# Designing a minibinder for ribosomal protein eS24

Target, the small ribosomal subunit protein eS24 from Thermofilum: MQSARSDVKVSMVSDRLNRLIGRREVRIAVEHPGTGTPSRKEIAERVKALLNLTERHVIIVKKILTEYGLGRSNVLVHIYDEVERAKRFEPVHLLKKHGLTEAASSGSTQG

Starting binder, 67 residues: GEEEEEEEEEELEEMFIETKKDYEELMKNAKNEEEREEIREDFEEFMEDFREIYRRFMRRRRRRRNQ

Predicted structure:
């Protein structure tokens, strides 16, 4: 049963590669009428499916801007091919939210 | 320690120099003004991110010296 997920529609607004950073910058529109803004985790999973990404890709949900009254959110997503690039360019608080920690160990993948 | 901080600073400086060289090569090989503008935006974005990375490094270095 997937009715909750069928209520949320994700579409790509723009997709660009910053060749100098090595970062894919994707803007998506998330339509969620009658529901609250999706979580960063749910958005990352949908982006992974939408773009056919693998476990090697690092997906950082950078910003979620909800258009109140429209049941729609505009989301900025950064995608890296290497975790080291993501750790270098993203702030620690975002890395923590996505399970990518610098302080623990390089292998903080118990989940 | 101080040796790790010097190595990190050198790595940051090398990253900037290499990125600037990549930028110049891309600009030289750009096909049209639209592509040049995209490459310019990429470099401006890199510069903003690099400035913040370097600022964080300097803050960490300053905190360690104050302890």
């Amino acid at each position: 049963m997937q009715s909750a997920r069928s209520d949320v529609k994700v579409s790509m607004v723009s997709d660009r590669l910053n060749r100098l950073i090595g970062r894919r910058e994707v803007r998506i529109a998330v339509e969620h009428p009658g529901t609250g803004t999706p979580s960063r985790k749910e958005i990352a999973e949908r982006v992974k499916a939408l773009l056919n990404l693998t476990e090697r890709h690092v997906i950082i949900v950078k910003k979620i801007l909800t258009e109140y009254g429209l049941g729609r959110s505009n989301v900025l997503v950064h995608i890296y091919d290497e975790v080291e690039r993501a750790k270098r360019f993203e702030p620690v608080h975002l890395l923590k939210k996505h399970g990518l920690t610098e302080a623990a160990s390089s292998g903080s993948t118990q989940g | 320690g101080e040796e790790e901080e010097e190595e990190e600073e050198e790595e940051l400086e090398e990253m900037f120099i290499e990125t600037k060289k990549d930028y110049e090569e891309l600009m030289k090989n750009a096909k049209n003004e639209e592509e040049r503008e995209e490459i310019r935006e990429d470099f401006e974005e890199f510069m903003e991110d690099f400035r913040e990375i370097y600022r964080r490094f300097m803050r960490r270095r300053r905190r360690r010296r104050n302890q």

The site on the target combines a strand-and-loop stretch from R16 to E25, nearby strand residues K62, K63 and H78, and a largely helical stretch from R88 to H93. Target L20, I21 and F89 offer hydrophobic surface, bordered by arginines. The binder meets the site with two helices, with positions 10 to 26 in the first and 35 to 60 in the second.

All structures and binding effects here are computed, and however believable, none has been measured. Each variant is built on the best design so far and compared with it. Replacements are always in the binder.

## Around target R23 and F89

What do M15L, E45S and D49S do together?

Prediction: The variant ranks lower and is set aside. Binder L15 still meets target R88 and F89, but the serines give up the salt bridges of E45 to target R16 and R23 and of D49 to R23. Removing both acids beside these arginines may be the cost.

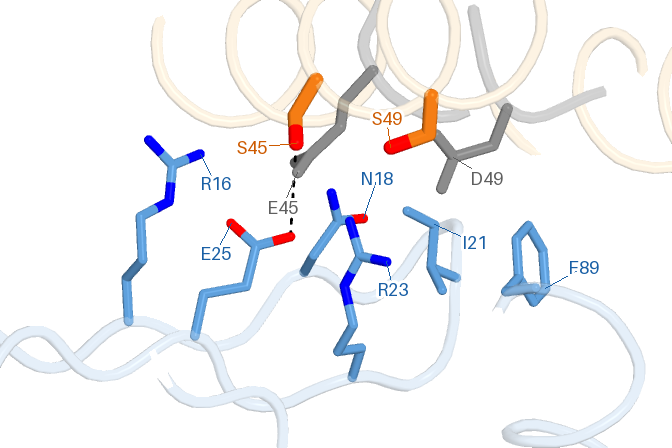
E45S and D49S near target R16, N18, R23 and F89, with old side chains gray, new ones orange and target residues blue. Only one of the repeated predictions is pictured each time, with dashes for its possible hydrogen bonds; a bond that most other predictions lack is treated as absent in the text.

What about T19M, D49S and R56D?

Prediction: This combination ranks higher and becomes the best design so far. The longer binder M19 reaches beyond target L20 to I21 and F89, while S49 hydrogen-bonds to target R23. Binder D56 lies against target P91 and hydrogen-bonds to the V92 backbone, where R56 only grazed P91. Elsewhere, binder E18 gains a salt bridge to target R88, and E45 loses its bonds to R16 and N18. The credit cannot be divided.

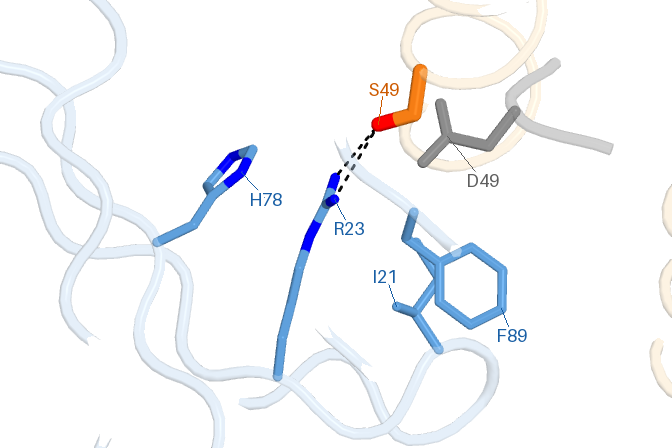
D49S with target I21, R23, H78 and F89.

## Target R16, L20 and their surroundings

How does the design respond to M15L, L26M and E41Q?

Prediction: It ranks higher, and these replacements carry forward too. Binder M26 rests against target R19 and L20, whereas L26 made only glancing contact with L20. Binder Q41 trades a salt bridge to target R16 for a hydrogen bond, and L15 keeps target F89 but leaves R88. Better coverage of the target loop is a possible explanation.

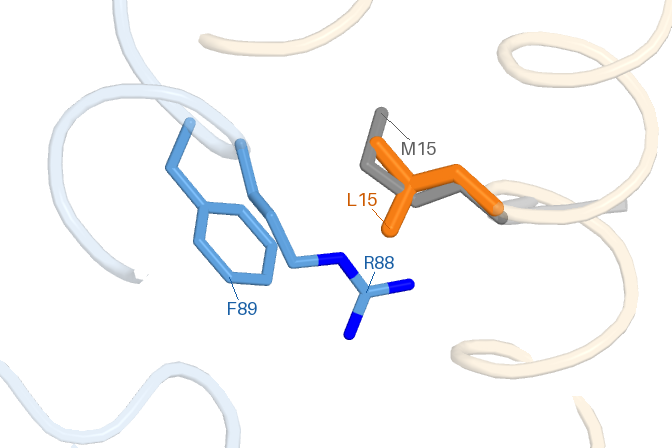
M15L beside target R88 and F89.

What follows from M19T, Q41E and E45S?

Prediction: The rank is about the same, so nothing is kept. Binder T19 loses target I21 and F89, E41 restores the R16 salt bridge, and S45 hydrogen-bonds to target R23 and E25. Taking an acid away from E25 may offset the lost packing, or both effects may be small.

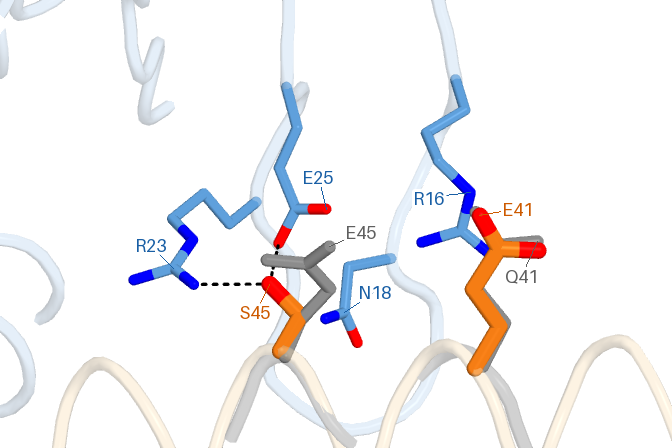
E45S and Q41E with target R16, N18, R23 and E25.

Do Y23F, E45S and I53M change the ranking?

Prediction: Hardly, and the best design so far stands. Binder F23 still contacts target L20, suggesting that the tyrosine hydroxyl is dispensable. Binder M53 covers target F89, E90 and P91 as isoleucine did. S45 makes its hydrogen bonds again, while binder M26 loses packing with target R19 and Q41 with R16.

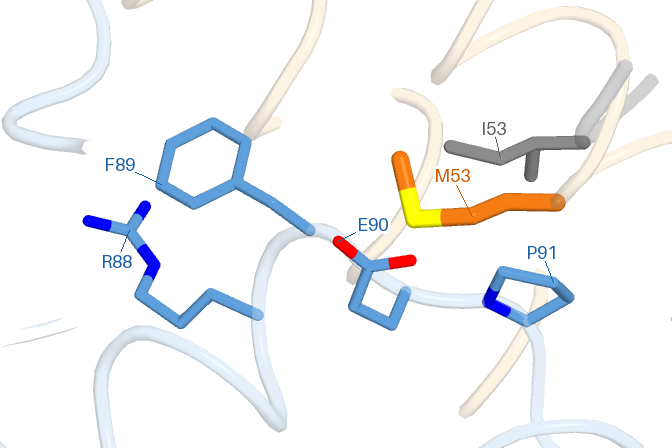
I53M beside target R88, F89, E90 and P91.

How do M19I, Q41E and E45S fare?

Prediction: They rank about level and are not adopted. Binder I19 retains target L20, I21 and F89, E41 pairs with R16, and S45 bonds to R23 and E25. Binder E38 loses its backbone hydrogen bond with R16. Threonine gave a similar result alongside the same two replacements, so position 19 seems tolerant.

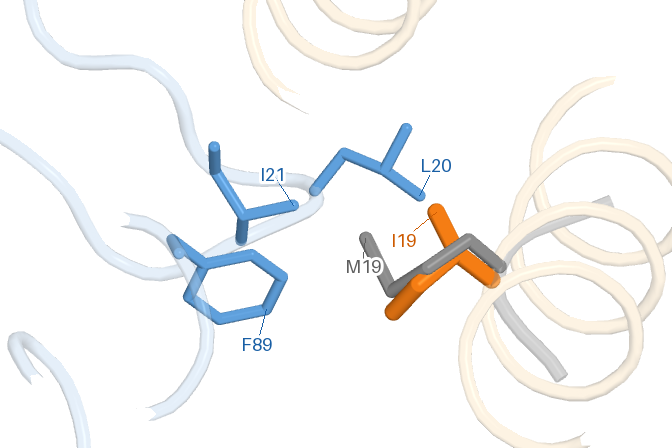
M19I with target L20, I21 and F89.

What happens with E18R, Y23L and E38Q?

Prediction: The ranking barely moves, and the design stays as it is. Binder R18 puts a positive charge near target R88 in place of a salt bridge, L23 only brushes target L20, and Q38 preserves the backbone hydrogen bond with R16. The contacts do not explain why these losses cost so little.

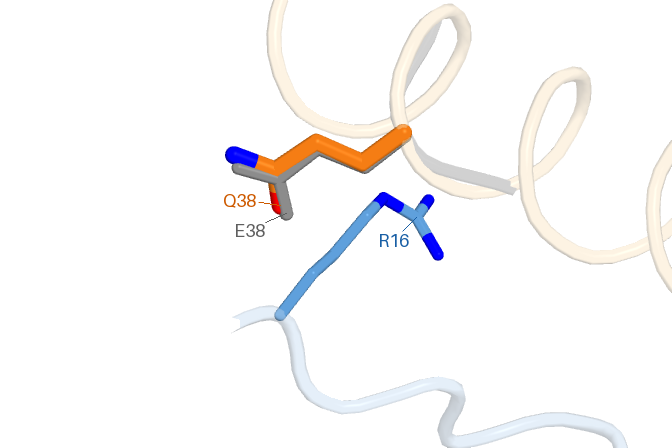
E38Q beside target R16.

## Along the binder's second helix

What is the effect of E18Y, D42W and D56V?

Prediction: The variant ranks far lower and is dropped. It cannot be placed reliably on the target, so its contacts are unknown. Binder D42 had formed a salt bridge with target R16, hydrogen-bonded with N18 and R19, and nestled against L20. A bulky, uncharged tryptophan probably suits that spot poorly, although the acids facing target R88 and V92 are removed too.

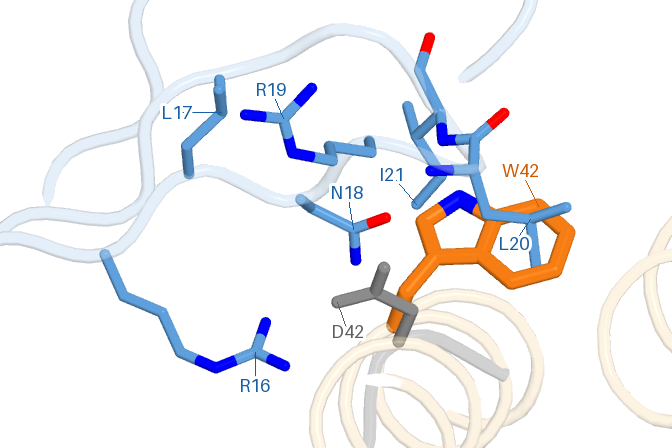
D42W laid onto the earlier design's pose, with target residues R16 through I21.

Where do F46V, E52Y and R60N leave the design?

Prediction: It ranks far lower, so they are discarded. The smaller binder V46 touches target L20 and I21 but loses F89, which binder F50 now contacts. Binder Y52 meets target K62 and hydrogen-bonds to K63, giving up the K62 salt bridge and P91 contact. N60 lets go of target V92. Lost aromatic packing and lost charge pairing could both contribute.

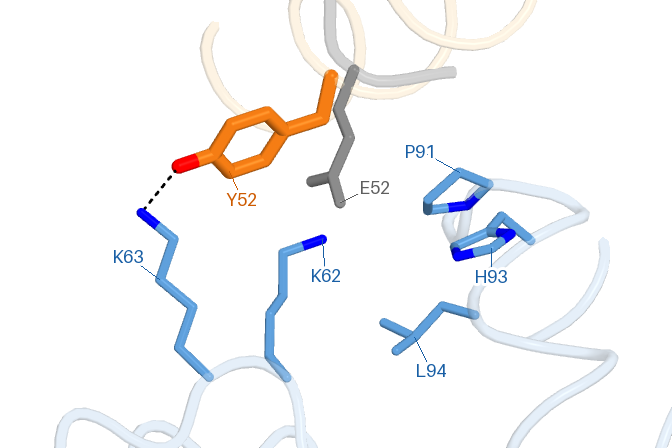
E52Y with target K62, K63, P91, H93 and L94.

And E18I, D22M and E38D?

Prediction: These rank about the same and are left behind. Binder I18 makes no lasting target contact, M22 adds packing against target L20, and D38 keeps the backbone hydrogen bond with R16. Again, the salt bridge to target R88 appears optional.

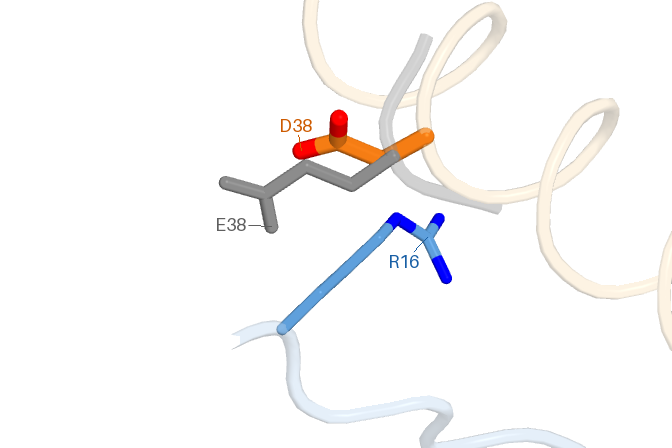
E38D beside target R16.

What comes of S49R, E52H and D56E?

Prediction: The result ranks far lower and is not retained. Binder R49 exchanges the hydrogen bond to target R23 for contact with F89 and its backbone. H52 and E56 both disengage, and binder I53 loses target F89 and E90. Binder E45 regains bonds to target R16, N18 and R23, evidently without making up the difference. Since E56 keeps the negative charge, side-chain length may matter there.

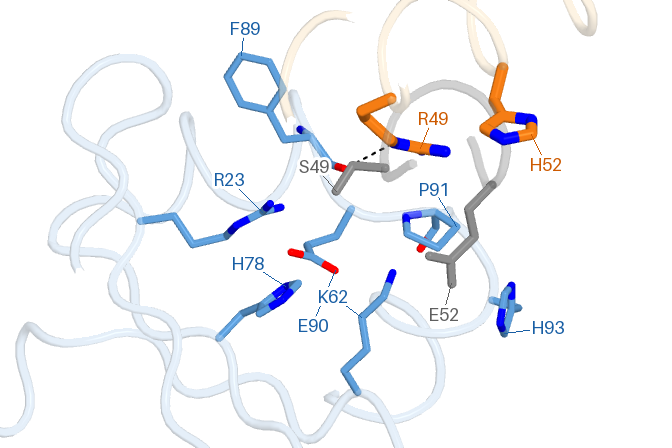
S49R and E52H with target R23, K62, H78, F89, E90, P91 and H93.

## Target F89 to H93 and the wider interface

How do E10R, E45S and I53M compare?

Prediction: The rank is essentially unchanged, as is the best design so far. Binder position 10 has no stable contact with either charge. S45 again bonds to target R23 and E25, M53 preserves the packing with target F89 to P91, and binder Q41 loses packing with R16. Methionine seems an acceptable substitute at 53.

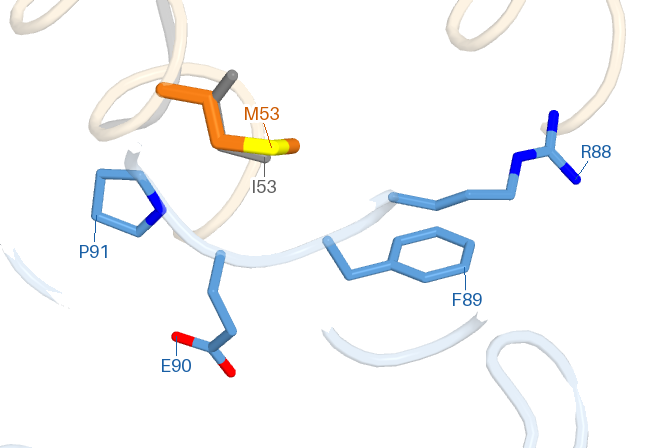
I53M with target R88, F89, E90 and P91.

What do E18I, F46M and I53T bring?

Prediction: This variant ranks far lower and is set aside. Binder I18 loses target R88, a change tolerated earlier. M46 contacts target L20, I21 and F89, and T53 keeps isoleucine's partners. Binder S49 gains target F89, while M19 loses L20 and I21. The contacts alone hardly explain the drop, but a flexible chain at 46 and a smaller, polar one at 53 may fill the hydrophobic patch less well.

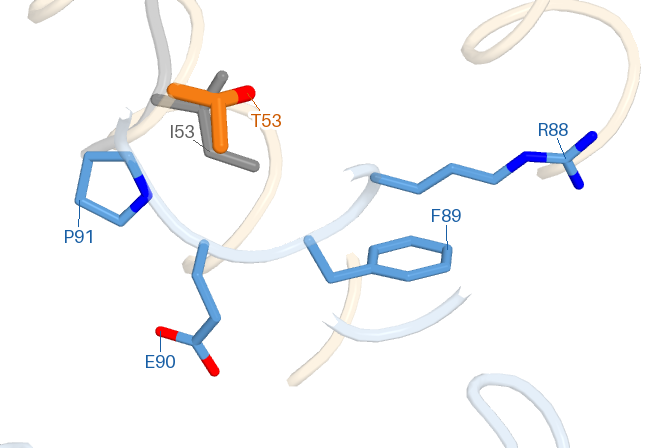
I53T beside target R88, F89, E90 and P91.

What happens with L15V, Y23M and D56Y?

Prediction: The design ranks lower, and none is kept. The shorter binder V15 only skims target R88 and F89, while M23 maintains contact with L20. Binder Y56 leans on target V92 but loses the backbone hydrogen bond and the P91 and H93 contacts. Binder R60 also loses V92. A looser fit along this target stretch is a plausible cause.

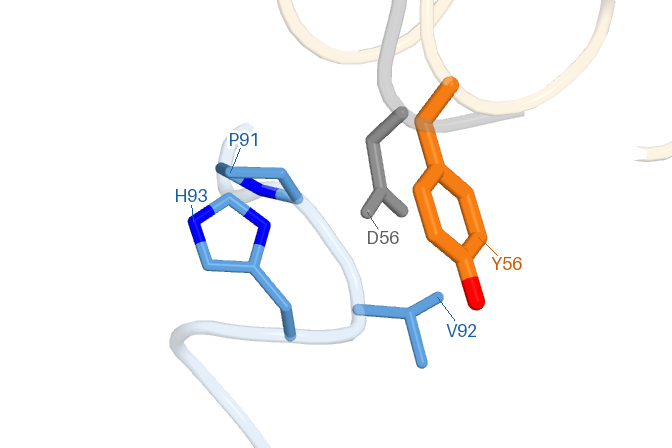
D56Y with target P91, V92 and H93.

How does the binder take D42W, I53F and D56E?

Prediction: It ranks far lower, with no dependable binding arrangement, and the variant is dropped. The replacements disturb binder D42's network around target R16 to L20, I53's seat on F89 to P91, and D56's bond to V92. Both D42W variants fare this way, but both also replace D56, so the tryptophan cannot take sole blame.

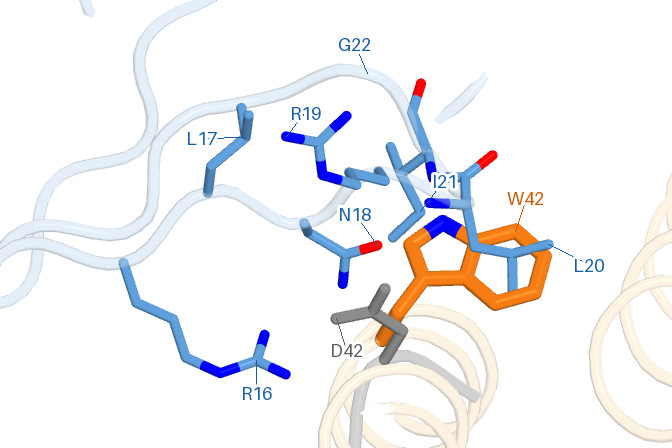
D42W laid onto the earlier design's pose, with target residues R16 through G22.

What results from E45F, E52N and I53F?

Prediction: The variant ranks far lower and is discarded, its position on the target uncertain. Binder F45 removes the like charge near target E25 but brings a large ring to a polar area. N52 cannot form the salt bridge to target K62, and F53, shared with the previous variant, may be too bulky for the surface at F89 to P91.

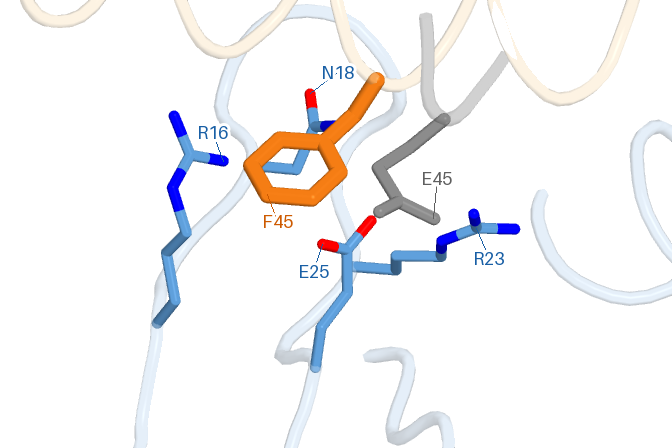
E45F with target R16, N18, R23 and E25.

## The whole interface

The best design overall carries M15L, T19M, L26M, E41Q, D49S and R56D. It ranks far higher than the start, and its interface is predicted with confidence.

Final sequence: GEEEEEEEEEELEELFIEMKKDYEEMMKNAKNEEEREEIRQDFEEFMESFREIYRDFMRRRRRRRNQ

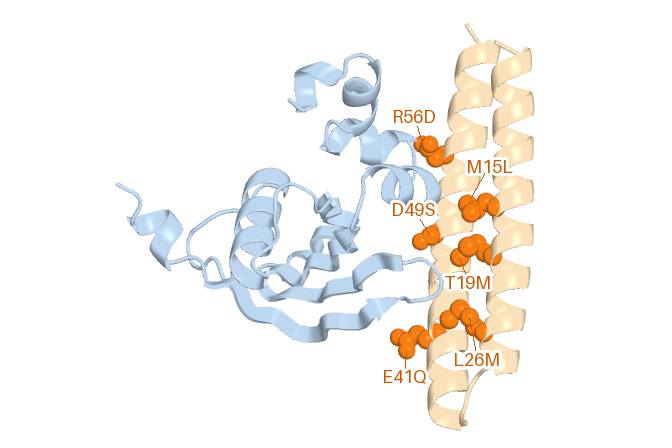
The final complex, with the target pale blue, the binder pale orange and side chains that differ from the start as orange spheres.

The predictions favor hydrophobic coverage of target L20, I21 and F89, with phenylalanine at binder position 46 and isoleucine or methionine at 53. Binder L15, M19, Y23, M26 and F43 surround this patch, though 19 and 23 accept alternatives.

They also favor well-placed acids: binder D42 at target R16 to R19, E52 at target K62, and D56 at the V92 backbone. Every variant replacing one of these ranks lower, though always with other replacements present. A small serine at binder 49 suits target R23 in the final design, while binder positions 10, 18, 38 and 41 appear flexible, and 45 accepts glutamate or serine.

The predictions argue against large rings at binder 42 or 53, giving up the ring at 46, removing the acid at 52, and exchanging the short aspartate at 56 for a longer or hydrophobic side chain.